The target is a SiaC family regulatory phosphoprotein domain-containing protein from Bacteroidota, and the sequence used here may be just one domain of it. Its binding site is formed mostly by helices, with some help from neighboring loops, and mixes hydrophobic side chains with many charged ones.

Target sequence: MEDLYIEPTEISPKVKFDIKSKRFELSGISRPEDVVAFYDSVIFKIDSYINQVLKNESTIKNLSFDLVFDLNYINSASSKYILQILDLFKKILLKGAKVKCTWYYEDIDDQIFEDGEDLSDVIKMEFDFVERK

The starting design is a minibinder of 92 residues: RRRKEDLEFLLNLQRATGEERERLLDSPIFRRIAADLKDDLADNFAKGRFRARIVLQGDGGDRPVVEVEFDEDDVGDVDVMAEKIAAAIRAA

Predicted starting complex, target first:
């Protein structure tokens, strides 16, 4: 399965899904002009990977995957897609994989911190909240 | 908070089956979410067609893309829009 990389723009985030290093990163600003079109490709790629992993039940418990959210702005529509991304990875977490989610925020930006708290509570996943300096 | 409430509802709807899914599709929160889709549909009204593309993310094996087509009567009535979306989700 090939990696996914999407270049950031002023209104859409960088996406880096590195299969070999088992890392997914979403960073920058998320208010895409067509949020469905942007996130469809990301969700499809993640879903395909998760399905492959779920078929290999003997190896799931040795799997360790890192999620990184380093976002400066998230509109309401984007937060719904971030929830779907988290829900996909939660499927392997529930099967015994280690899934570490790091949520970056700036001290001055209450909204990004609150977005992370809301997502963590809704999906029932613990996030590692990291302040950017 | 409205965003957190909407997220909770959508997650529950995505995971629900049977009678629980029917309760969620009949709820006032679903009606409100359907109403919010009218603003998104404005971007798809070019050439007089009223279509929406809704991506459902289910469990790991299934990822339905639900396409719903609305006529002019549908767009004027949130309850009709909500029922069309619900019917498409049930068929997915």
């Amino acid at each position: 399965m090939e990696d996914l990389y999407i270049e950031p723009t002023e209104i859409s985030p960088k996406v880096k899904f590195d299969i070999k290093s088992k890392r997914f990163e979403l960073s920058g600003i998320s208010r895409p002009e067509d949020v469905v079109a942007f996130y469809d490709s990301v969700i499809f790629k993640i879903d395909s990977y998760i399905n492959q992993v779920l078929k290999n039940e003997s190896t799931i418990k040795n799997l360790s995957f890192d999620l990184v959210f380093d976002l400066n702005y998230i509109n309401s529509a984007s937060s719904k897609y971030i929830l779907q991304i988290l829900d996909l990875f939660k499927k392997i977490l529930l099967k015994g994989a280690k899934v570490k989610c790091t949520w970056y925020y700036e001290d001055i930006d209450d909204q990004i911190f609150e977005d992370g708290e809301d997502l963590s509570d809704v999906i029932k996943m613990e996030f590692d909240f990291v302040e950017r300096k | 908070r409205r965003r957190k409430e909407d997220l909770e509802f959508l997650l529950n709807l995505q995971r629900a089956t049977g009678e629980e899914r029917e309760r969620l599709l009949d709820s006032p929160i679903f009606r409100r979410i359907a109403a919010d889709l009218k603003d998104d549909l404005a971007d798809n009204f070019a050439k007089g067609r009223f279509r929406a593309r809704i991506v459902l993310q289910g469990d790991g094996g299934d990822r339905p893309v639900v396409e719903v087509e609305f006529d002019e009567d549908d767009v004027g009535d949130v309850d009709v829009m909500a029922e069309k979306i619900a019917a498409a989700i049930r068929a997915a």

All structures and outcomes here are computed with a structural model, so they are plausible predictions that no experiment has checked.

At the start, the binder's first helix makes most of the contacts. Its L7, L10 and L11 rest on a target surface that includes K80, L83 and V122, while its R1, R3 and K4 form salt bridges with the target's E114, D115, D118 and D121. Each step mutates the best design so far and is compared with it. Mutations always refer to binder residues.

The first step is R63K, in a binder loop where the arginine forms a salt bridge with the target's D47. The modelled interaction stays about the same. Lysine keeps the salt bridge, though it also sits near the target's positively charged K91. Either basic side chain seems able to serve in this pose, and the starting design is retained.

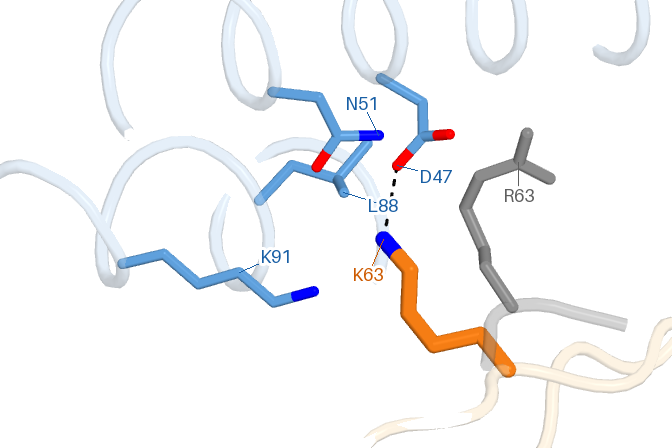
R63K near the target's D47 and K91, with the old binder overlaid on the new pose; in close-ups the old side chain is gray, the new one orange and target residues blue. These views use one predicted model apiece and draw its polar contacts as dashes; some don't hold up in repeat predictions, and the text doesn't count them.

Next comes D6E+A46N. D6, in the binder's first helix, only grazes the target's K80, and A46, in a loop, has no lasting contact with the target. The pair makes the modelled interaction stronger, and both mutations are carried forward. E6 forms a salt bridge with the target's K80, while N46 makes no stable contact. Glutamate is one carbon longer than aspartate and may reach the lysine more easily, but since the mutations arrive together, neither can be given the credit.

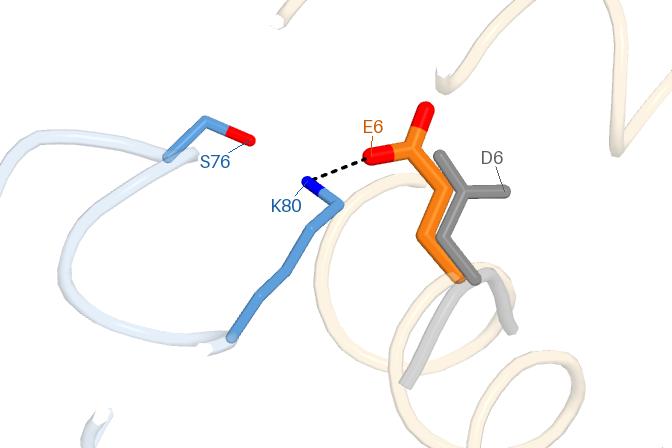
D6E, shown with the target's S76 and K80.

The third step is L10W+L41Y. The binder's L10 lies against the target's K80, and L41, in the binder's third helix, brushes the target's V35. There is no real change in the modelled interaction, so both leucines stay. Y41 now packs against the target's V35, and the binder's R53 against the target's I43, but W10 makes only glancing contact with the target's K80, L83 and Q84. The salt bridges from binder R1 to target D118 and from binder E6 to target K80 disappear. Gains and losses may simply cancel.

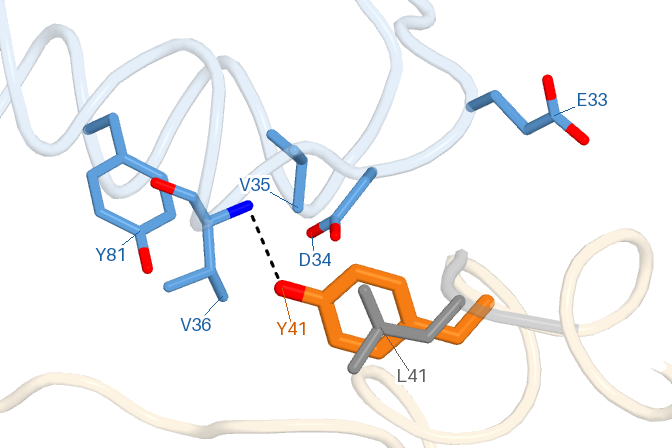
L41Y, shown with the target's E33, D34, V35, V36 and Y81.

R1E reverses the charge at the binder's flexible N-terminus, where arginine leans on the target's E114 and pairs with both E114 and D118. The modelled interaction holds roughly level, and R1 is kept. E1 has no persistent contact with the target. Losing these salt bridges at so little cost suggests that exposed charge pairs at a mobile chain end contribute less than their appearance implies.

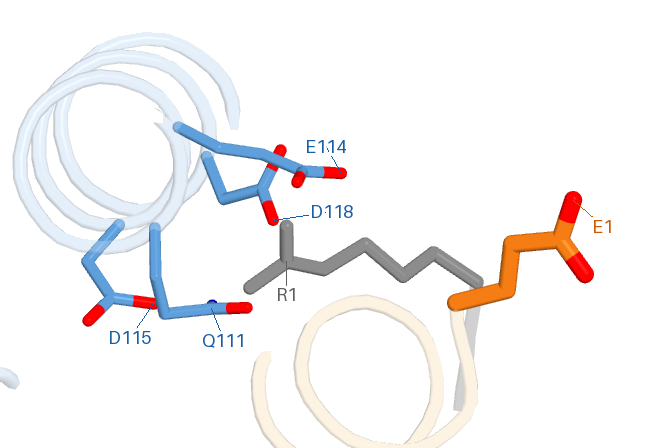
R1E, shown with the target's Q111, E114, D115 and D118.

The fifth step, R15Y, returns to the first helix. In the best design so far, this arginine makes only slight contact with the target's D87. With tyrosine the modelled interaction gets stronger, and the mutation is adopted. Y15 packs against the target's D87 and hydrogen-bonds to both D87 and K91. The neighboring binder residue Q14 gains hydrogen bonds to the target's Q84 and D87. Tyrosine probably suits this spot because its rigid ring offers a packing surface, while its hydroxyl can both donate and accept hydrogen bonds between an acid and a base.

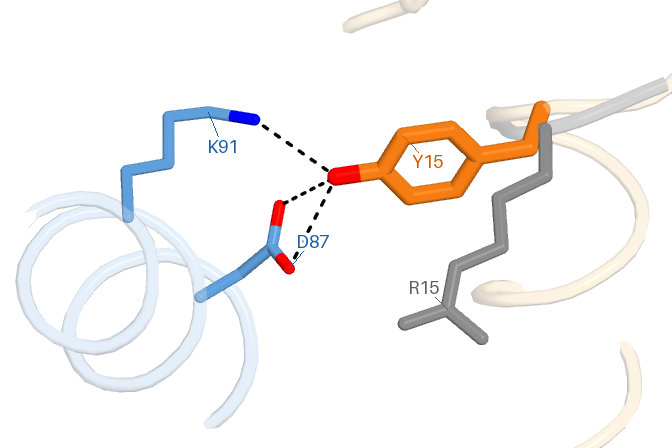
R15Y, shown with the target's D87 and K91.

Y15K then puts lysine in place of that tyrosine, with its packing on the target's D87 and its hydrogen bonds to D87 and K91. The modelled interaction becomes much weaker, so Y15 stays. K15 finds no stable partner. Hydrogen bonds from the binder's Q14 to the target's Q84 and D87, and from the binder's Q57 to the target's K91, are also lost. Both arginine and lysine do worse here than tyrosine, which suggests that a flexible positive side chain cannot organize this polar patch, even with an aspartate on offer.

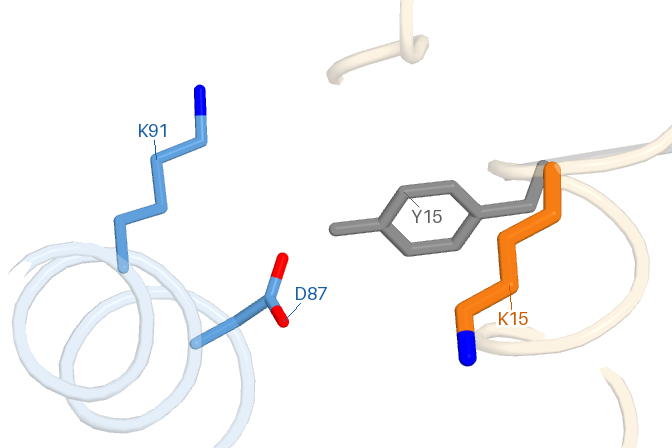
Y15K, shown with the target's D87 and K91.

In the seventh step, F45Y adds a hydroxyl to a binder loop residue that makes no consistent contact with the target. The result is a stronger modelled interaction, and Y45 joins the best design so far. The tyrosine makes no consistent contact either, and the binder's L7 and K47 lose their contacts with the target's L119 and E33, respectively. The contacts do not explain the gain, although an effect on the loop's shape is conceivable.

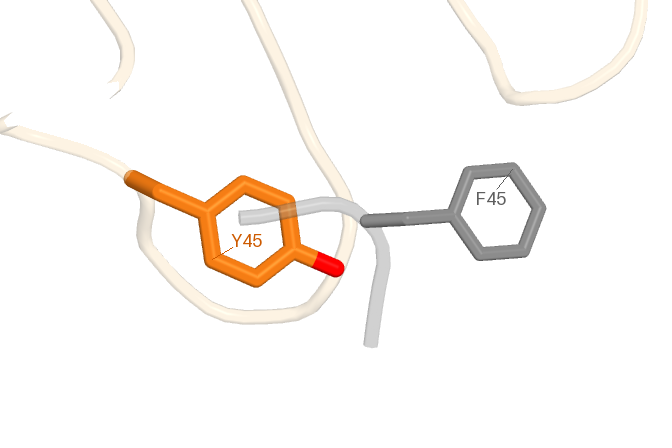
F45Y, with the old binder overlaid on the new pose and no target residue near enough to draw.

F50H changes a residue in the binder's first strand that also has no regular contact with the target. This time the modelled interaction weakens, and phenylalanine is retained. H50 likewise stays clear of the target, so the contacts offer no explanation. Perhaps the smaller, more polar ring supports the binder's own fold less well.

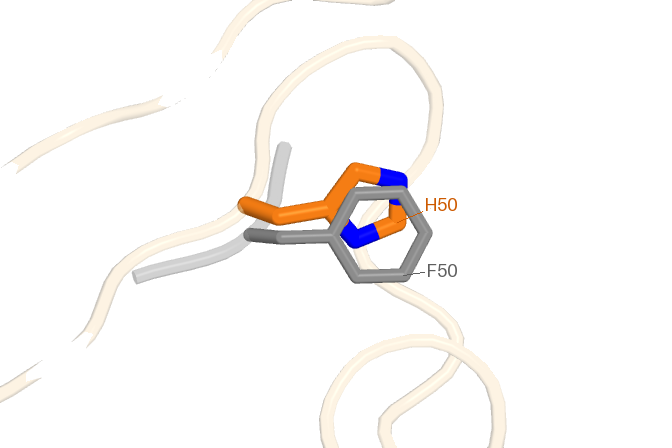
F50H, with the old binder superposed on the new pose and no target residue within drawing range.

The ninth step is D43Q, at a binder loop position that lightly touches the target's P32 and E33. A weaker modelled interaction follows, and the aspartate stays. Q43 has no lasting target contact. Such faint contacts seem too little to account for the loss. Aspartate often stabilizes turns by hydrogen-bonding to nearby backbone, a role that glutamine might fill less well.

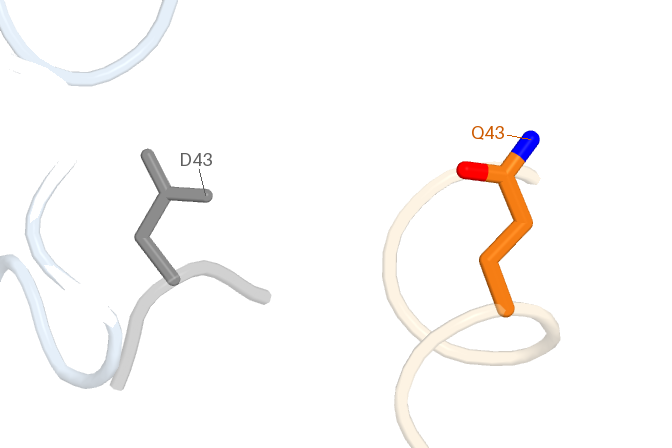
D43Q, with the old binder overlaid on the new pose and no target residue close enough to show.

V65R places a long, charged side chain in the binder's second strand, where valine has no steady contact with the target. The modelled interaction gets weaker, so the mutation is dropped. R65 does reach the target's F44, and the binder's L7 and R53 add packing on the target's L119 and Y81, while the binder's R1 loses its salt bridge to the target's E114. Valine favors strands, and replacing it may cost more than the new contacts return.

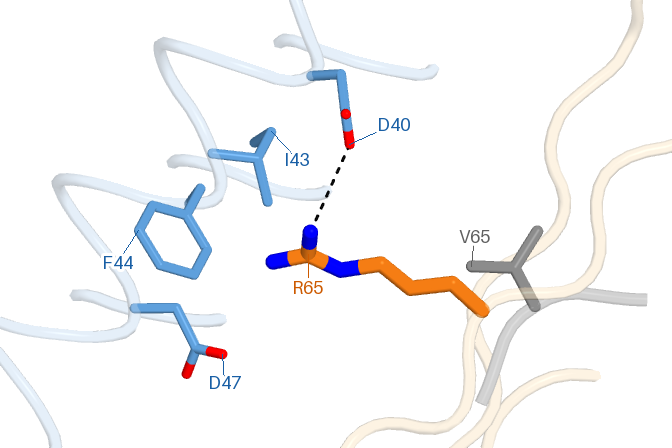
V65R, shown with the target's D40, I43, F44 and D47.

The eleventh step combines E8S+N44F. The binder's E8, in the first helix, rests on the target's V122. Its loop residue N44 packs against the target's E33 and D34 and hydrogen-bonds to the backbone of D34. Together the mutations weaken the modelled interaction, and neither is kept. S8 still contacts the target's V122, whereas F44 of the binder retains only the packing on the target's E33. Phenylalanine's side chain cannot replace the hydrogen bond, and serine is a poorer helix former than glutamate, so either change could be responsible.

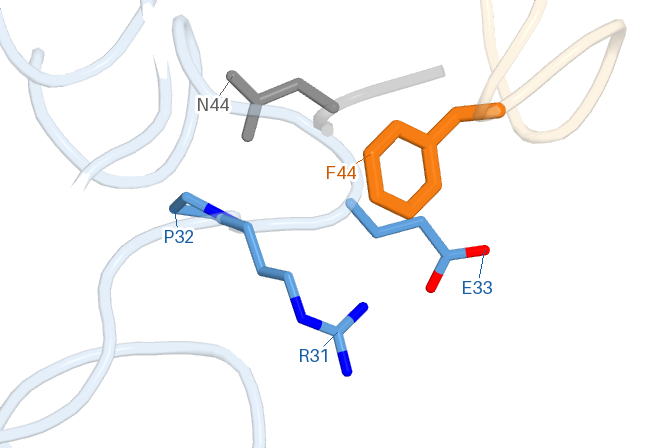
N44F, with the old binder overlaid on the new pose, shown with the target's R31, P32 and E33.

L7Y alters a leucine of the first helix that nestles among the target's K80, L83 and V122. The modelled interaction is far weaker, and leucine remains. Y7 itself looks well connected: it hydrogen-bonds to the target's S79 and D115 and packs against S79, L83, D118, L119 and V122. Elsewhere, however, the binder's Y15 and V55 lose their packing on the target's D87 and Q84, and its R1 loses the salt bridge to the target's E114. The larger ring probably shifts how the helix sits, gaining local contacts at the expense of the overall fit.

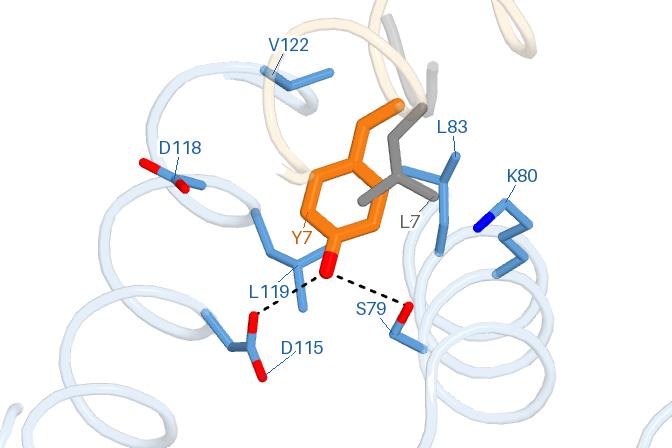
L7Y, shown with the target's S79, K80, L83, D115, D118, L119 and V122.

One helical turn along, L11W replaces a leucine that lies on the target's V122 and I123. Here the modelled interaction weakens sharply, and the mutation is discarded. W11 keeps those partners and extends to the target's L83 and D87. Meanwhile the binder's K4 comes off the target's V122, and its Q14 loses the hydrogen bond to the target's Q84. As at position 7, the likely trouble is too much bulk where leucine already fits.

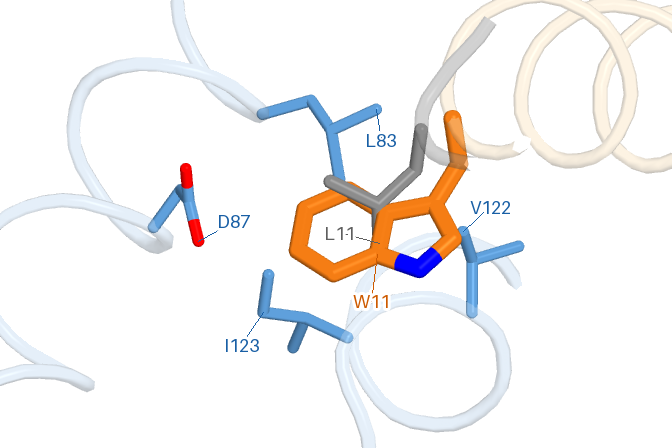
L11W, shown with the target's L83, D87, V122 and I123.

The fourteenth step is R51K, in the binder's first strand, where arginine forms a salt bridge with the target's D34. Although the charge is unchanged, the modelled interaction gets much weaker, so R51 stays. K51 loses the salt bridge and merely skims the target's V36. Arginine's longer reach and broad guanidinium group are probably needed to engage this aspartate. The same swap is neutral at position 63, so whether a mutation is conservative depends on its surroundings.

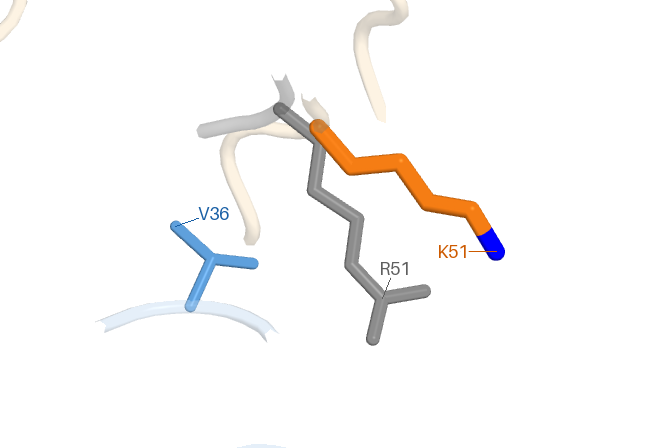
R51K, with the old binder overlaid on the new pose, shown with the target's V36.

E8I puts a hydrophobic side chain in place of the binder glutamate that rests on the target's V122. It leaves the modelled interaction far weaker, and E8 is retained. I8 still packs on that valine, the binder's V55 loses its contact with the target's Q84, and a few contacts appear elsewhere. These shifts do not clearly explain so large a loss. Isoleucine, like the serine tried earlier, may support the binder's helix less well than glutamate does.

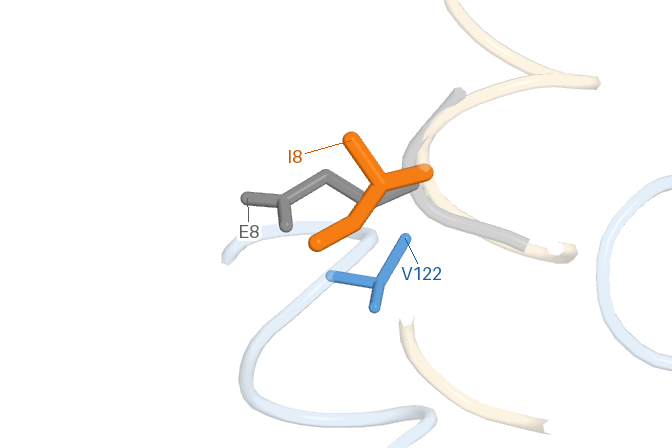
E8I, shown with the target's V122.

R63L revisits the loop arginine, which in the best design so far hydrogen-bonds to the target's Q84 and packs against its L88. With leucine, the modelled interaction is weaker, and arginine is kept. L63 makes no stable target contact, and the binder's Y15 loses its hydrogen bond to the target's K91. Since lysine is tolerated in the starting design, the position seems to need a long side chain with a polar, positively charged tip.

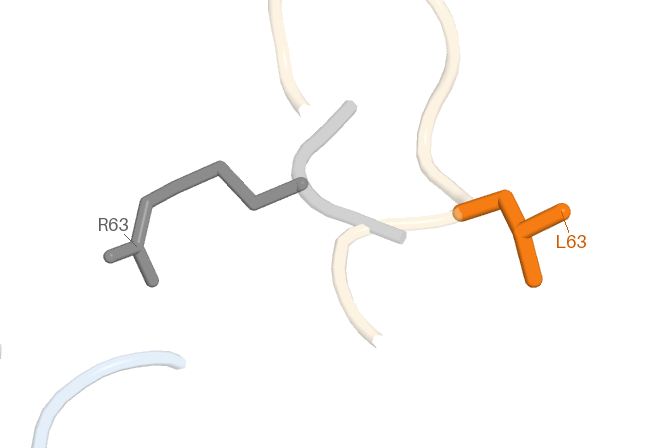
R63L, with the old binder superposed on the new pose and no target residue near enough to draw.

The best design overall comes from the seventh step and carries D6E+R15Y+F45Y+A46N. Its modelled interaction is far stronger than that of the starting design, and its interface is predicted with confidence.

Final sequence: RRRKEELEFLLNLQYATGEERERLLDSPIFRRIAADLKDDLADNYNKGRFRARIVLQGDGGDRPVVEVEFDEDDVGDVDVMAEKIAAAIRAA

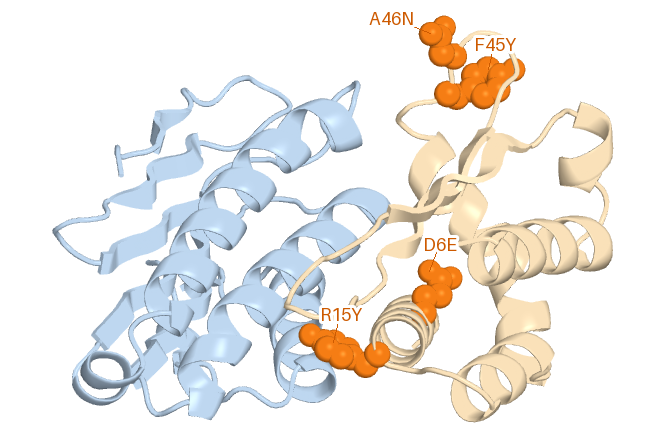
The whole final complex, with the target pale blue, the binder pale orange and the side chains that differ from the start as orange spheres.

The predictions favor a binder helix that lays leucines 7 and 11 on the target's patch of K80, L83, V122 and I123, flanked by L10 and E8. Beside that patch, they favor tyrosine at binder position 15, working with Q14 and Q57 to hydrogen-bond to the target's Q84, D87 and K91. The binder's R3 and K4 meet the target's acidic D115 and D121, though neither is tested, and the charge at position 1 appears dispensable.

Beyond the helix, the predictions favor arginine at binder position 51 for the target's D34 and a long basic residue at 63. The binder's N44 also grips the target's D34, and its R53 reaches the target's V36, D40 and Y81, but their individual contributions are unresolved. Binder Y45, F50, D43 and V65 are preferred to the alternatives tried despite little or no direct contact. E6 and N46 are supported only as a pair, and the E6 salt bridge is not among the final model's main contacts.

The changes to avoid, according to the predictions, are large aromatics at binder positions 7 and 11, flexible basic residues at 15, lysine at 51, isoleucine at 8 and leucine at 63. Against this target, they favor side chains that preserve the fit of the whole interface over those that merely add contacts of their own.